# Reading a nanobody interface through its mutations

The target is a bacterial methylated-DNA-[protein]-cysteine S-methyltransferase DNA binding domain-containing protein, and the binder is a nanobody of 115 residues.

Target sequence: MAPDRHQAIIDAIRDIPEGFVRTYGDVSPGAPRLSARLLATGQVPDGLPWWRVVRADGSLAVGEEQRQRLWAEGVPFKGNKVDLEIARIPHEP

Starting binder sequence: QLQLVESGGGLVQAGGSMRLSCAASRNIGTDLVGWHRQAPGKQRELVAKIYYEDTGYADSVKGRFTISRDNTKNTVYLQMNSLKVEDTAVYYCAAFKLRSGSSYWGQGTQVTVSS

The site combines a nonpolar patch, formed by target P17, F20, I86, I89 and P90, with acidic residues including target D15, E18, E85 and E92. The nanobody meets it with its framework and all three binding loops, CDR1, CDR2 and CDR3. Numbering is sequential along each chain and follows no antibody scheme.

All structures and changes in binding here are computed, not measured. Each design adds one mutation to the current lead, initially the starting binder.

## Y52→R

Is Y52→R in CDR2 a neutral change for binding?

Result: Yes, it is predicted to be neutral. The tyrosine rests against target P93, whereas arginine forms a salt bridge with target E92. Binder L98 and R99 also gain contacts with target D15. The exchange appears to be even, and the starting binder remains the lead.

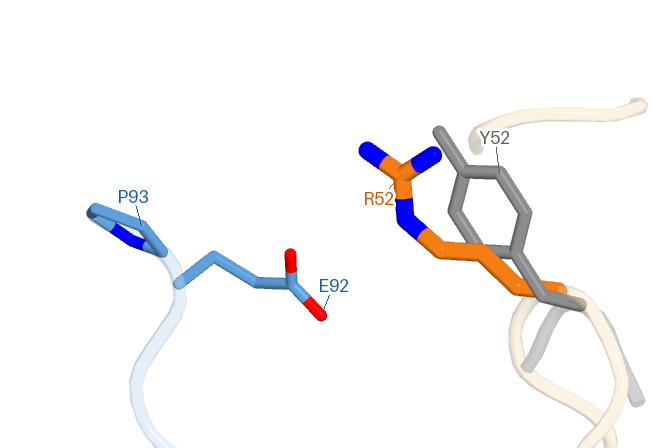
Y52→R beside target E92 and P93, with the old side chain gray, the new one orange and target residues blue. Here and below, any dashes link polar atoms that lie close in one sampled model; the text counts only contacts that most of the models share.

## L32→D

Does L32→D in CDR1 leave binding better or worse than in the current lead?

Result: Far worse, by prediction. Leucine lies against the ring of target F20, and with aspartate the binder cannot be placed reliably. A likely reason is the cost of stripping water from a charged group to set it against a nonpolar surface. Leucine stays.

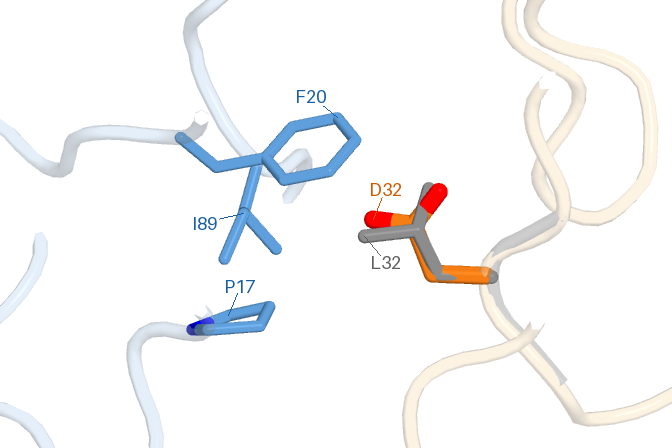
L32→D, superimposed on the earlier design's pose, with target P17, F20 and I89.

## K49→N

After the K49→N mutation in CDR2, does binding go down?

Result: No, predicted binding stays level. Lysine touches target F20 and I86 and hydrogen-bonds to the backbone of target I86 and R88. The shorter asparagine keeps the F20 contact and the I86 bond, while CDR3 gains contacts with target D15 and E92. Lysine's full reach seems dispensable, but the lead is unchanged.

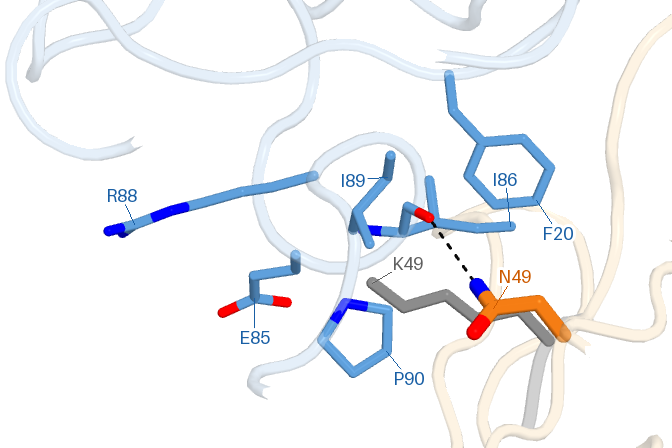
K49→N with nearby target residues, including F20, I86 and R88.

## L32→K

Is L32→K in CDR1 harmful or helpful to the complex?

Result: It is predicted to be very harmful. With leucine's contact to target F20 given up, no dependable binding arrangement emerges. Since lysine and aspartate fare alike, the trouble is probably charge of either sign at a nonpolar spot. The mutation is dropped.

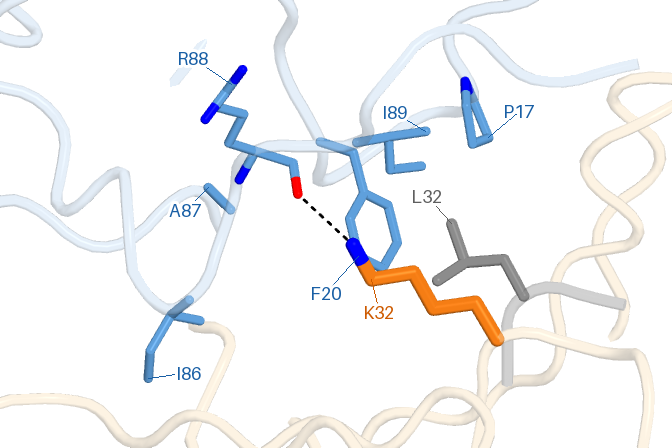
L32→K with nearby target residues, including P17, F20 and I89.

## K49→T

Should K49→T in CDR2 take priority when choosing binders to make?

Result: There is no particular reason, as computed binding is about unchanged. Threonine still touches target F20 but loses lysine's contact with target I86 and its hydrogen bonds to the target backbone. This suggests those bonds add little net benefit. The lead keeps K49.

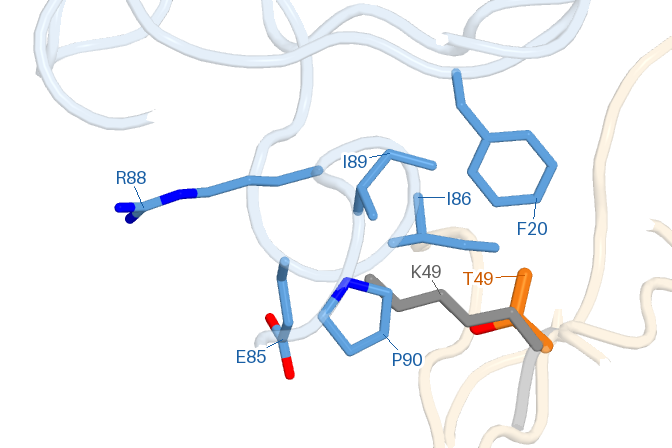
K49→T with nearby target residues, including F20, I86 and R88.

## D31→Y

Is D31→Y in CDR1 likely to strengthen binding?

Result: Yes, stronger binding is predicted, and this design becomes the current lead. Neither residue makes a lasting contact with the target. Elsewhere, binder L98 now meets target E92, and the backbone of binder R99 bonds to target D15. Removing a negative charge may suit this acidic site, or the loops may settle differently, but no direct contact explains the gain.

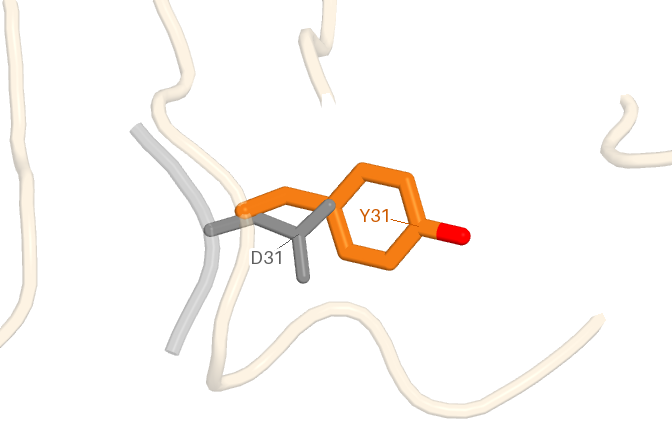
D31→Y, with no target residue near enough to draw.

## L98→N

Is L98→N in CDR3 neutral as far as binding goes?

Result: No, it is predicted to be detrimental. Leucine lies across target D15, P17, I89 and E92. Asparagine keeps the E92 contact and hydrogen-bonds to target R22 and E92, but leaves the rest. The new bonds, which compete with water, apparently do not repay the lost nonpolar contact. L98 is retained.

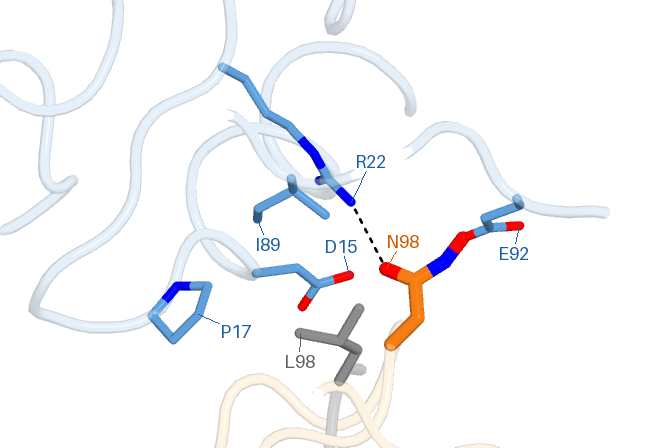
L98→N with target D15, P17, R22, I89 and E92.

## R99→Y

Does R99→Y in CDR3 make the binder better or worse than the current lead?

Result: Neither, as modelled binding looks about equal. Arginine forms a salt bridge with target E92 and bonds through its backbone to target D15. Tyrosine simply leans on both residues, and binder L98 loses touch with target E92. The positive charge seems replaceable, though the lead keeps it.

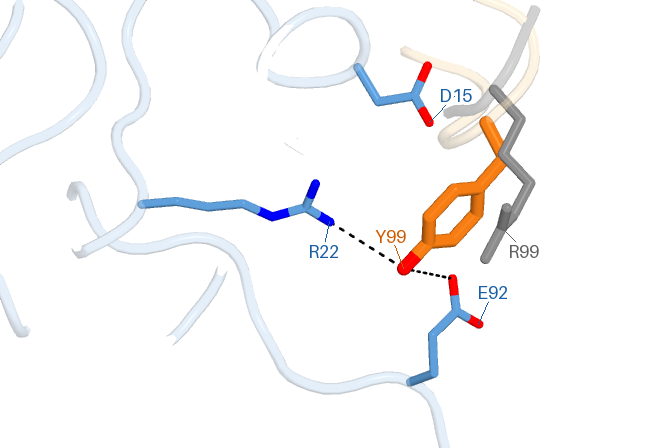
R99→Y with target D15, R22 and E92.

## F96→R

Does binding fall after the F96→R mutation in CDR3?

Result: No, it is predicted to hold steady. Phenylalanine contacts target P17 and F20, and arginine keeps only P17. Framework contacts with target E18, W71 and G74 disappear, while binder Y51 gains target I89 and binder Y52 bonds to target E92. These shifts may offset each other. F96 stays in the lead.

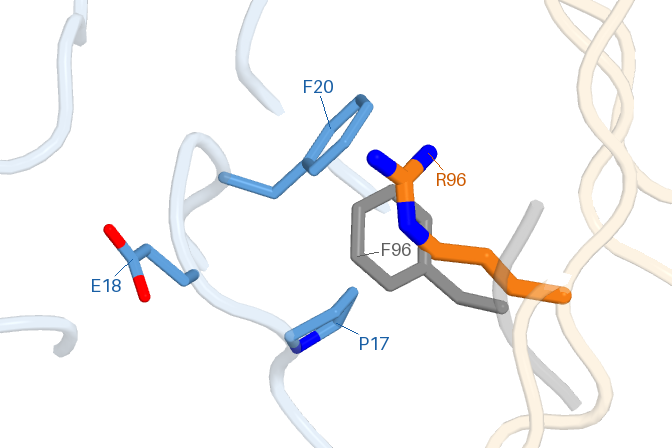
F96→R with target P17, E18 and F20.

## R99→D

Does R99→D in CDR3 harm or help the complex?

Result: It is predicted to harm it. Arginine's salt bridge to target E92 and backbone bond to target D15 give way to a faint brush with D15, and binder L98 loses target E92. Since uncharged tyrosine is tolerated, repulsion from these acidic residues is a likelier cause than the missing salt bridge. The mutation is set aside.

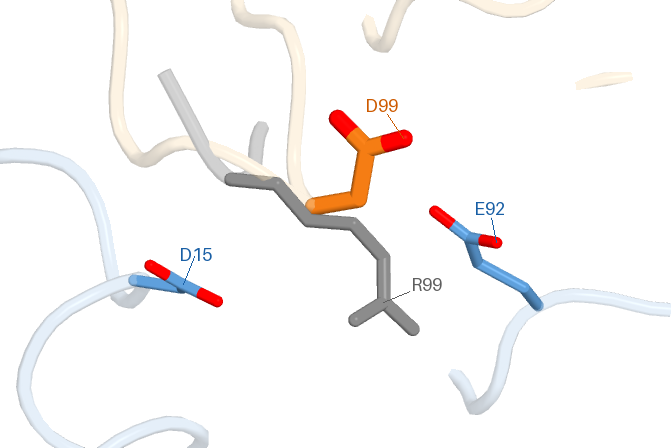
R99→D with target D15 and E92.

## L32→R

Does L32→R in CDR1 deserve priority among binders to make?

Result: No, predicted binding falls sharply. In the current lead, leucine sits against target F20 and I89, while the arginine design has no trustworthy placement. As with aspartate and lysine, a charge seems ill suited to this nonpolar patch. The lead keeps L32.

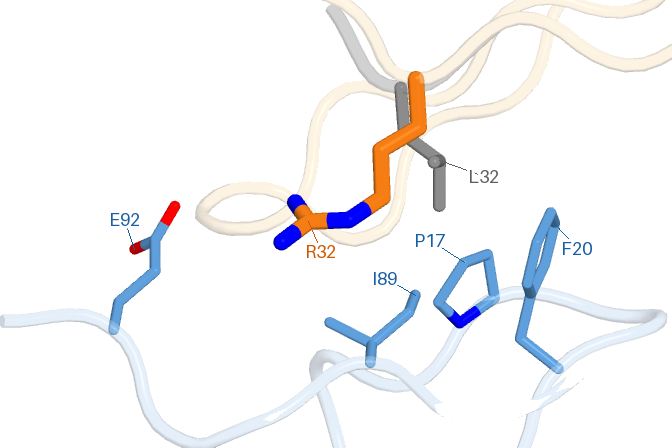
L32→R with target P17, F20, I89 and E92.

## S100→F

Is stronger binding likely with S100→F in CDR3?

Result: No, the prediction is roughly neutral. Serine only grazes target D15, and the much larger phenylalanine does no more, while binder L98 loses its contact with target E92. A hydrophobic ring presumably offers little without a surface to cover. It is not carried forward.

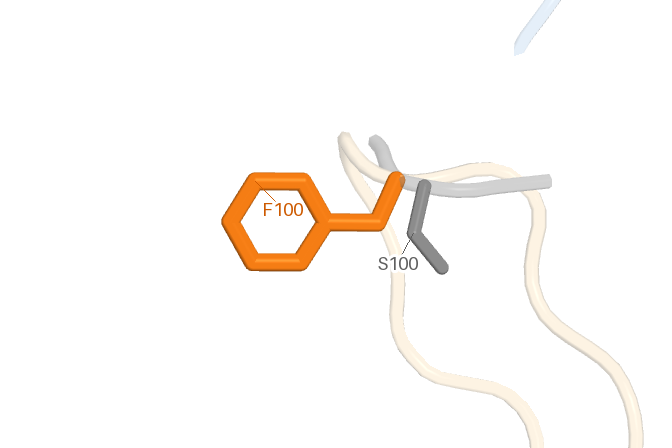
S100→F, with no target residue near enough to draw.

## D54→K

Is D54→K in CDR2 a neutral change for binding?

Result: No, it is predicted to be beneficial, and it joins Y31 in the current lead. Aspartate hardly reaches target P90, whereas lysine lies against it and hydrogen-bonds to the backbone of target H91. Binder K49 also gains P90, although CDR3 loses some contact with target I89 and E92. Longer reach and a positive charge near the target's acidic tail may both contribute.

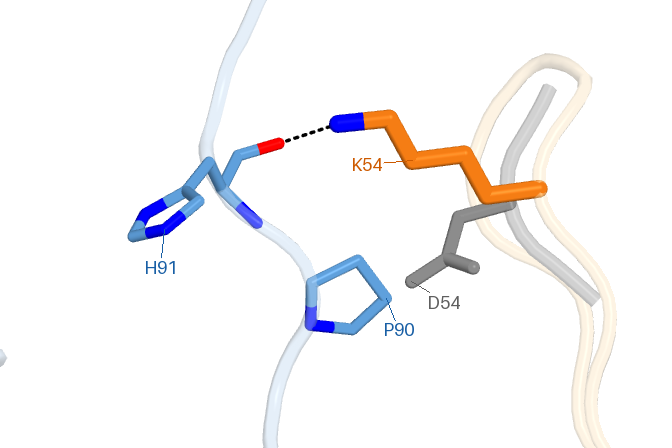
D54→K with target P90 and H91.

## A58→W

Does A58→W in CDR2 leave binding better or worse than in the current lead?

Result: Neither, as computed binding is about the same. Alanine skims target D83 and I86, while tryptophan settles against target P76 and I86. The backbone of binder D59 gains a bond to target D83, but binder Q43 loses its bond to target A72. The added bulk brings no evident net advantage, so A58 stays.

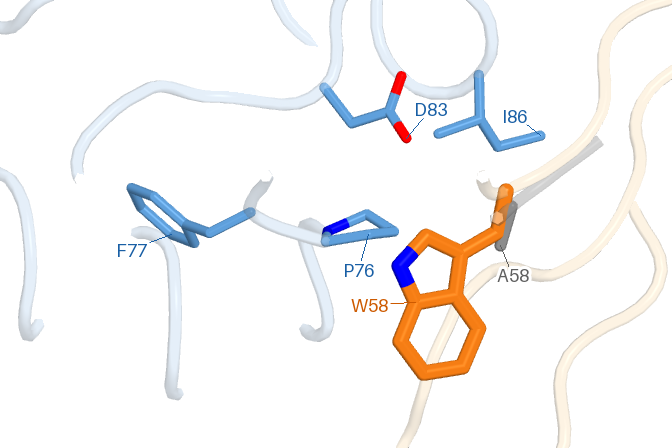
A58→W with target P76, F77, D83 and I86.

## R99→K

After the R99→K mutation in CDR3, does binding go down?

Result: No, it is expected to stay level. Lysine preserves the bond from the binder backbone to target D15 but lacks arginine's salt bridge with target E92. Together with the tyrosine design, this suggests the bridge is optional. The lead is unchanged.

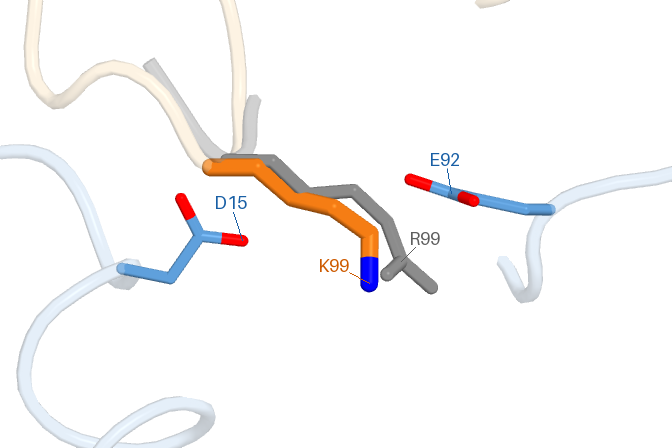
R99→K with target D15 and E92.

## F96→I

Is F96→I in CDR3 harmful or helpful to the complex?

Result: Very harmful, by prediction, so F96 is kept. Isoleucine holds target P17 but loses F20. Framework contacts with target W71, A72 and G74 also go, while binder L98 gains target I89. Arginine loses F20 without penalty in an earlier lead, so that loss alone cannot explain the result. Perhaps a short, branched side chain fits less well than a longer one with a flat end.

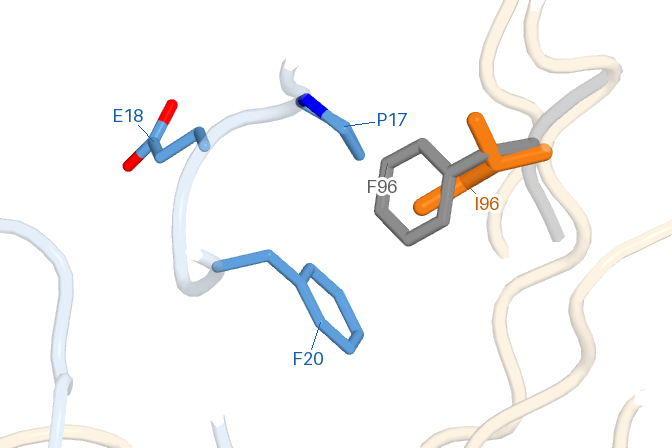
F96→I with target P17, E18 and F20.

## K49→E

Should K49→E in CDR2 be a priority for making?

Result: No, predicted binding drops steeply, and K49 stays. In the current lead, lysine touches target F20, I86 and P90 and bonds to the backbone of target E85, I86 and R88. The glutamate design yields no reliable complex. Because asparagine and threonine are tolerated, the probable cause is a negative charge facing backbone carbonyl oxygens in an already acidic region.

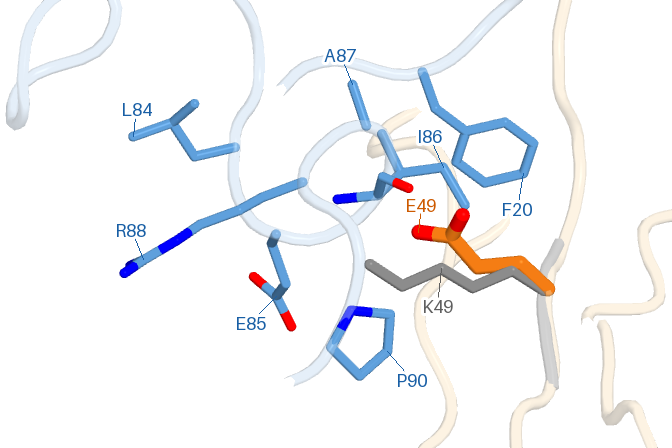
K49→E, superimposed on the earlier design's pose, with target residues including F20, E85, I86 and R88.

## F96→G

Is F96→G in CDR3 likely to strengthen binding?

Result: No, it is predicted to weaken it greatly. Glycine keeps neither of phenylalanine's contacts with target P17 and F20, although binder L98 gains target I89. Removing the side chain probably leaves a gap and may loosen the loop, consistent with a need for the reach that phenylalanine and arginine share. The mutation is dropped.

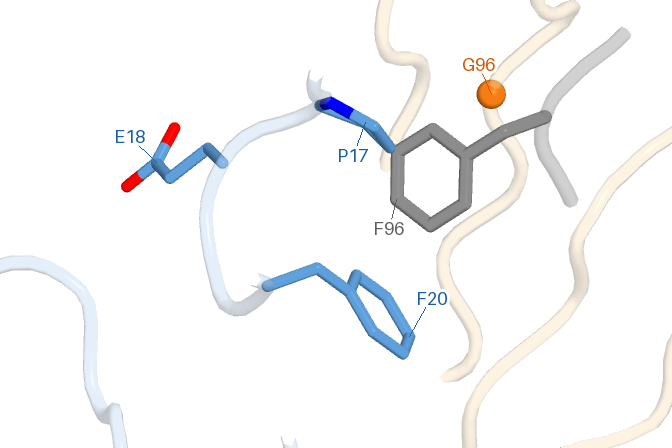
F96→G with target P17, E18 and F20.

## Y57→V

Is Y57→V in CDR2 neutral as far as binding goes?

Result: No, it is predicted to be beneficial, and this design becomes the current lead. Tyrosine and valine both make only glancing contact with target I86. However, neighbouring binder A58 now rests on I86, and like charges move apart: binder D59 from target D83, and binder K62 from target K78. The benefit may come indirectly, from how this stretch of the binder seats itself.

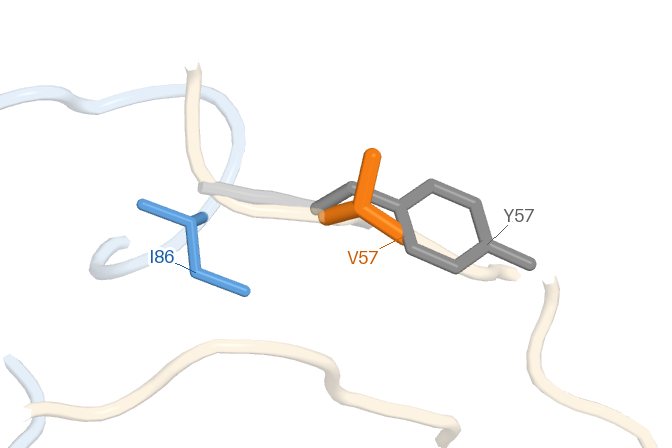
Y57→V with target I86.

## D31→Y, D54→K and Y57→V together

The best design overall carries these three mutations. Its interface is modelled with confidence, and it is predicted to bind far better than the starting binder.

Final binder sequence: QLQLVESGGGLVQAGGSMRLSCAASRNIGTYLVGWHRQAPGKQRELVAKIYYEKTGVADSVKGRFTISRDNTKNTVYLQMNSLKVEDTAVYYCAAFKLRSGSSYWGQGTQVTVSS

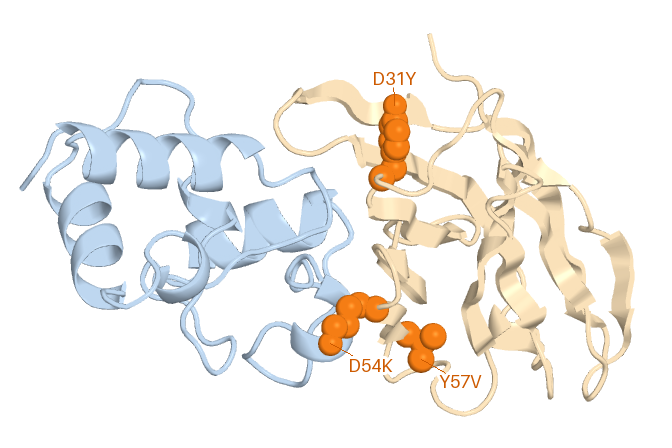
The whole final complex, with the target pale blue, the binder pale orange and the side chains from D31→Y, D54→K and Y57→V as orange spheres.

## What this target wants from a binder

The predictions favor nonpolar cover for target P17, F20 and I89, supplied by binder L32, F96 and L98. Leucine is preferred to every charged residue tried at 32 and to asparagine at 98. Position 96 appears to need a large side chain with reach, accepting phenylalanine or arginine. Binder Q43, R44, L46, Y51 and K62 also contact the target, but their importance is untested.

Around that core, the predictions favor fewer acidic side chains on the binder. Position 49 accepts lysine, asparagine or threonine, and position 99 accepts arginine, lysine or tyrosine. Lysine at 54 and tyrosine at 31 both improve on aspartate. Tyrosine at 31 and valine at 57 seem to act indirectly, whereas aromatic rings at 58 and 100 bring no predicted gain.

The changes to avoid, by prediction, are a charge at binder position 32, an acid at 49 or 99, isoleucine or glycine at 96, and trading leucine's nonpolar contact at 98 for hydrogen bonds.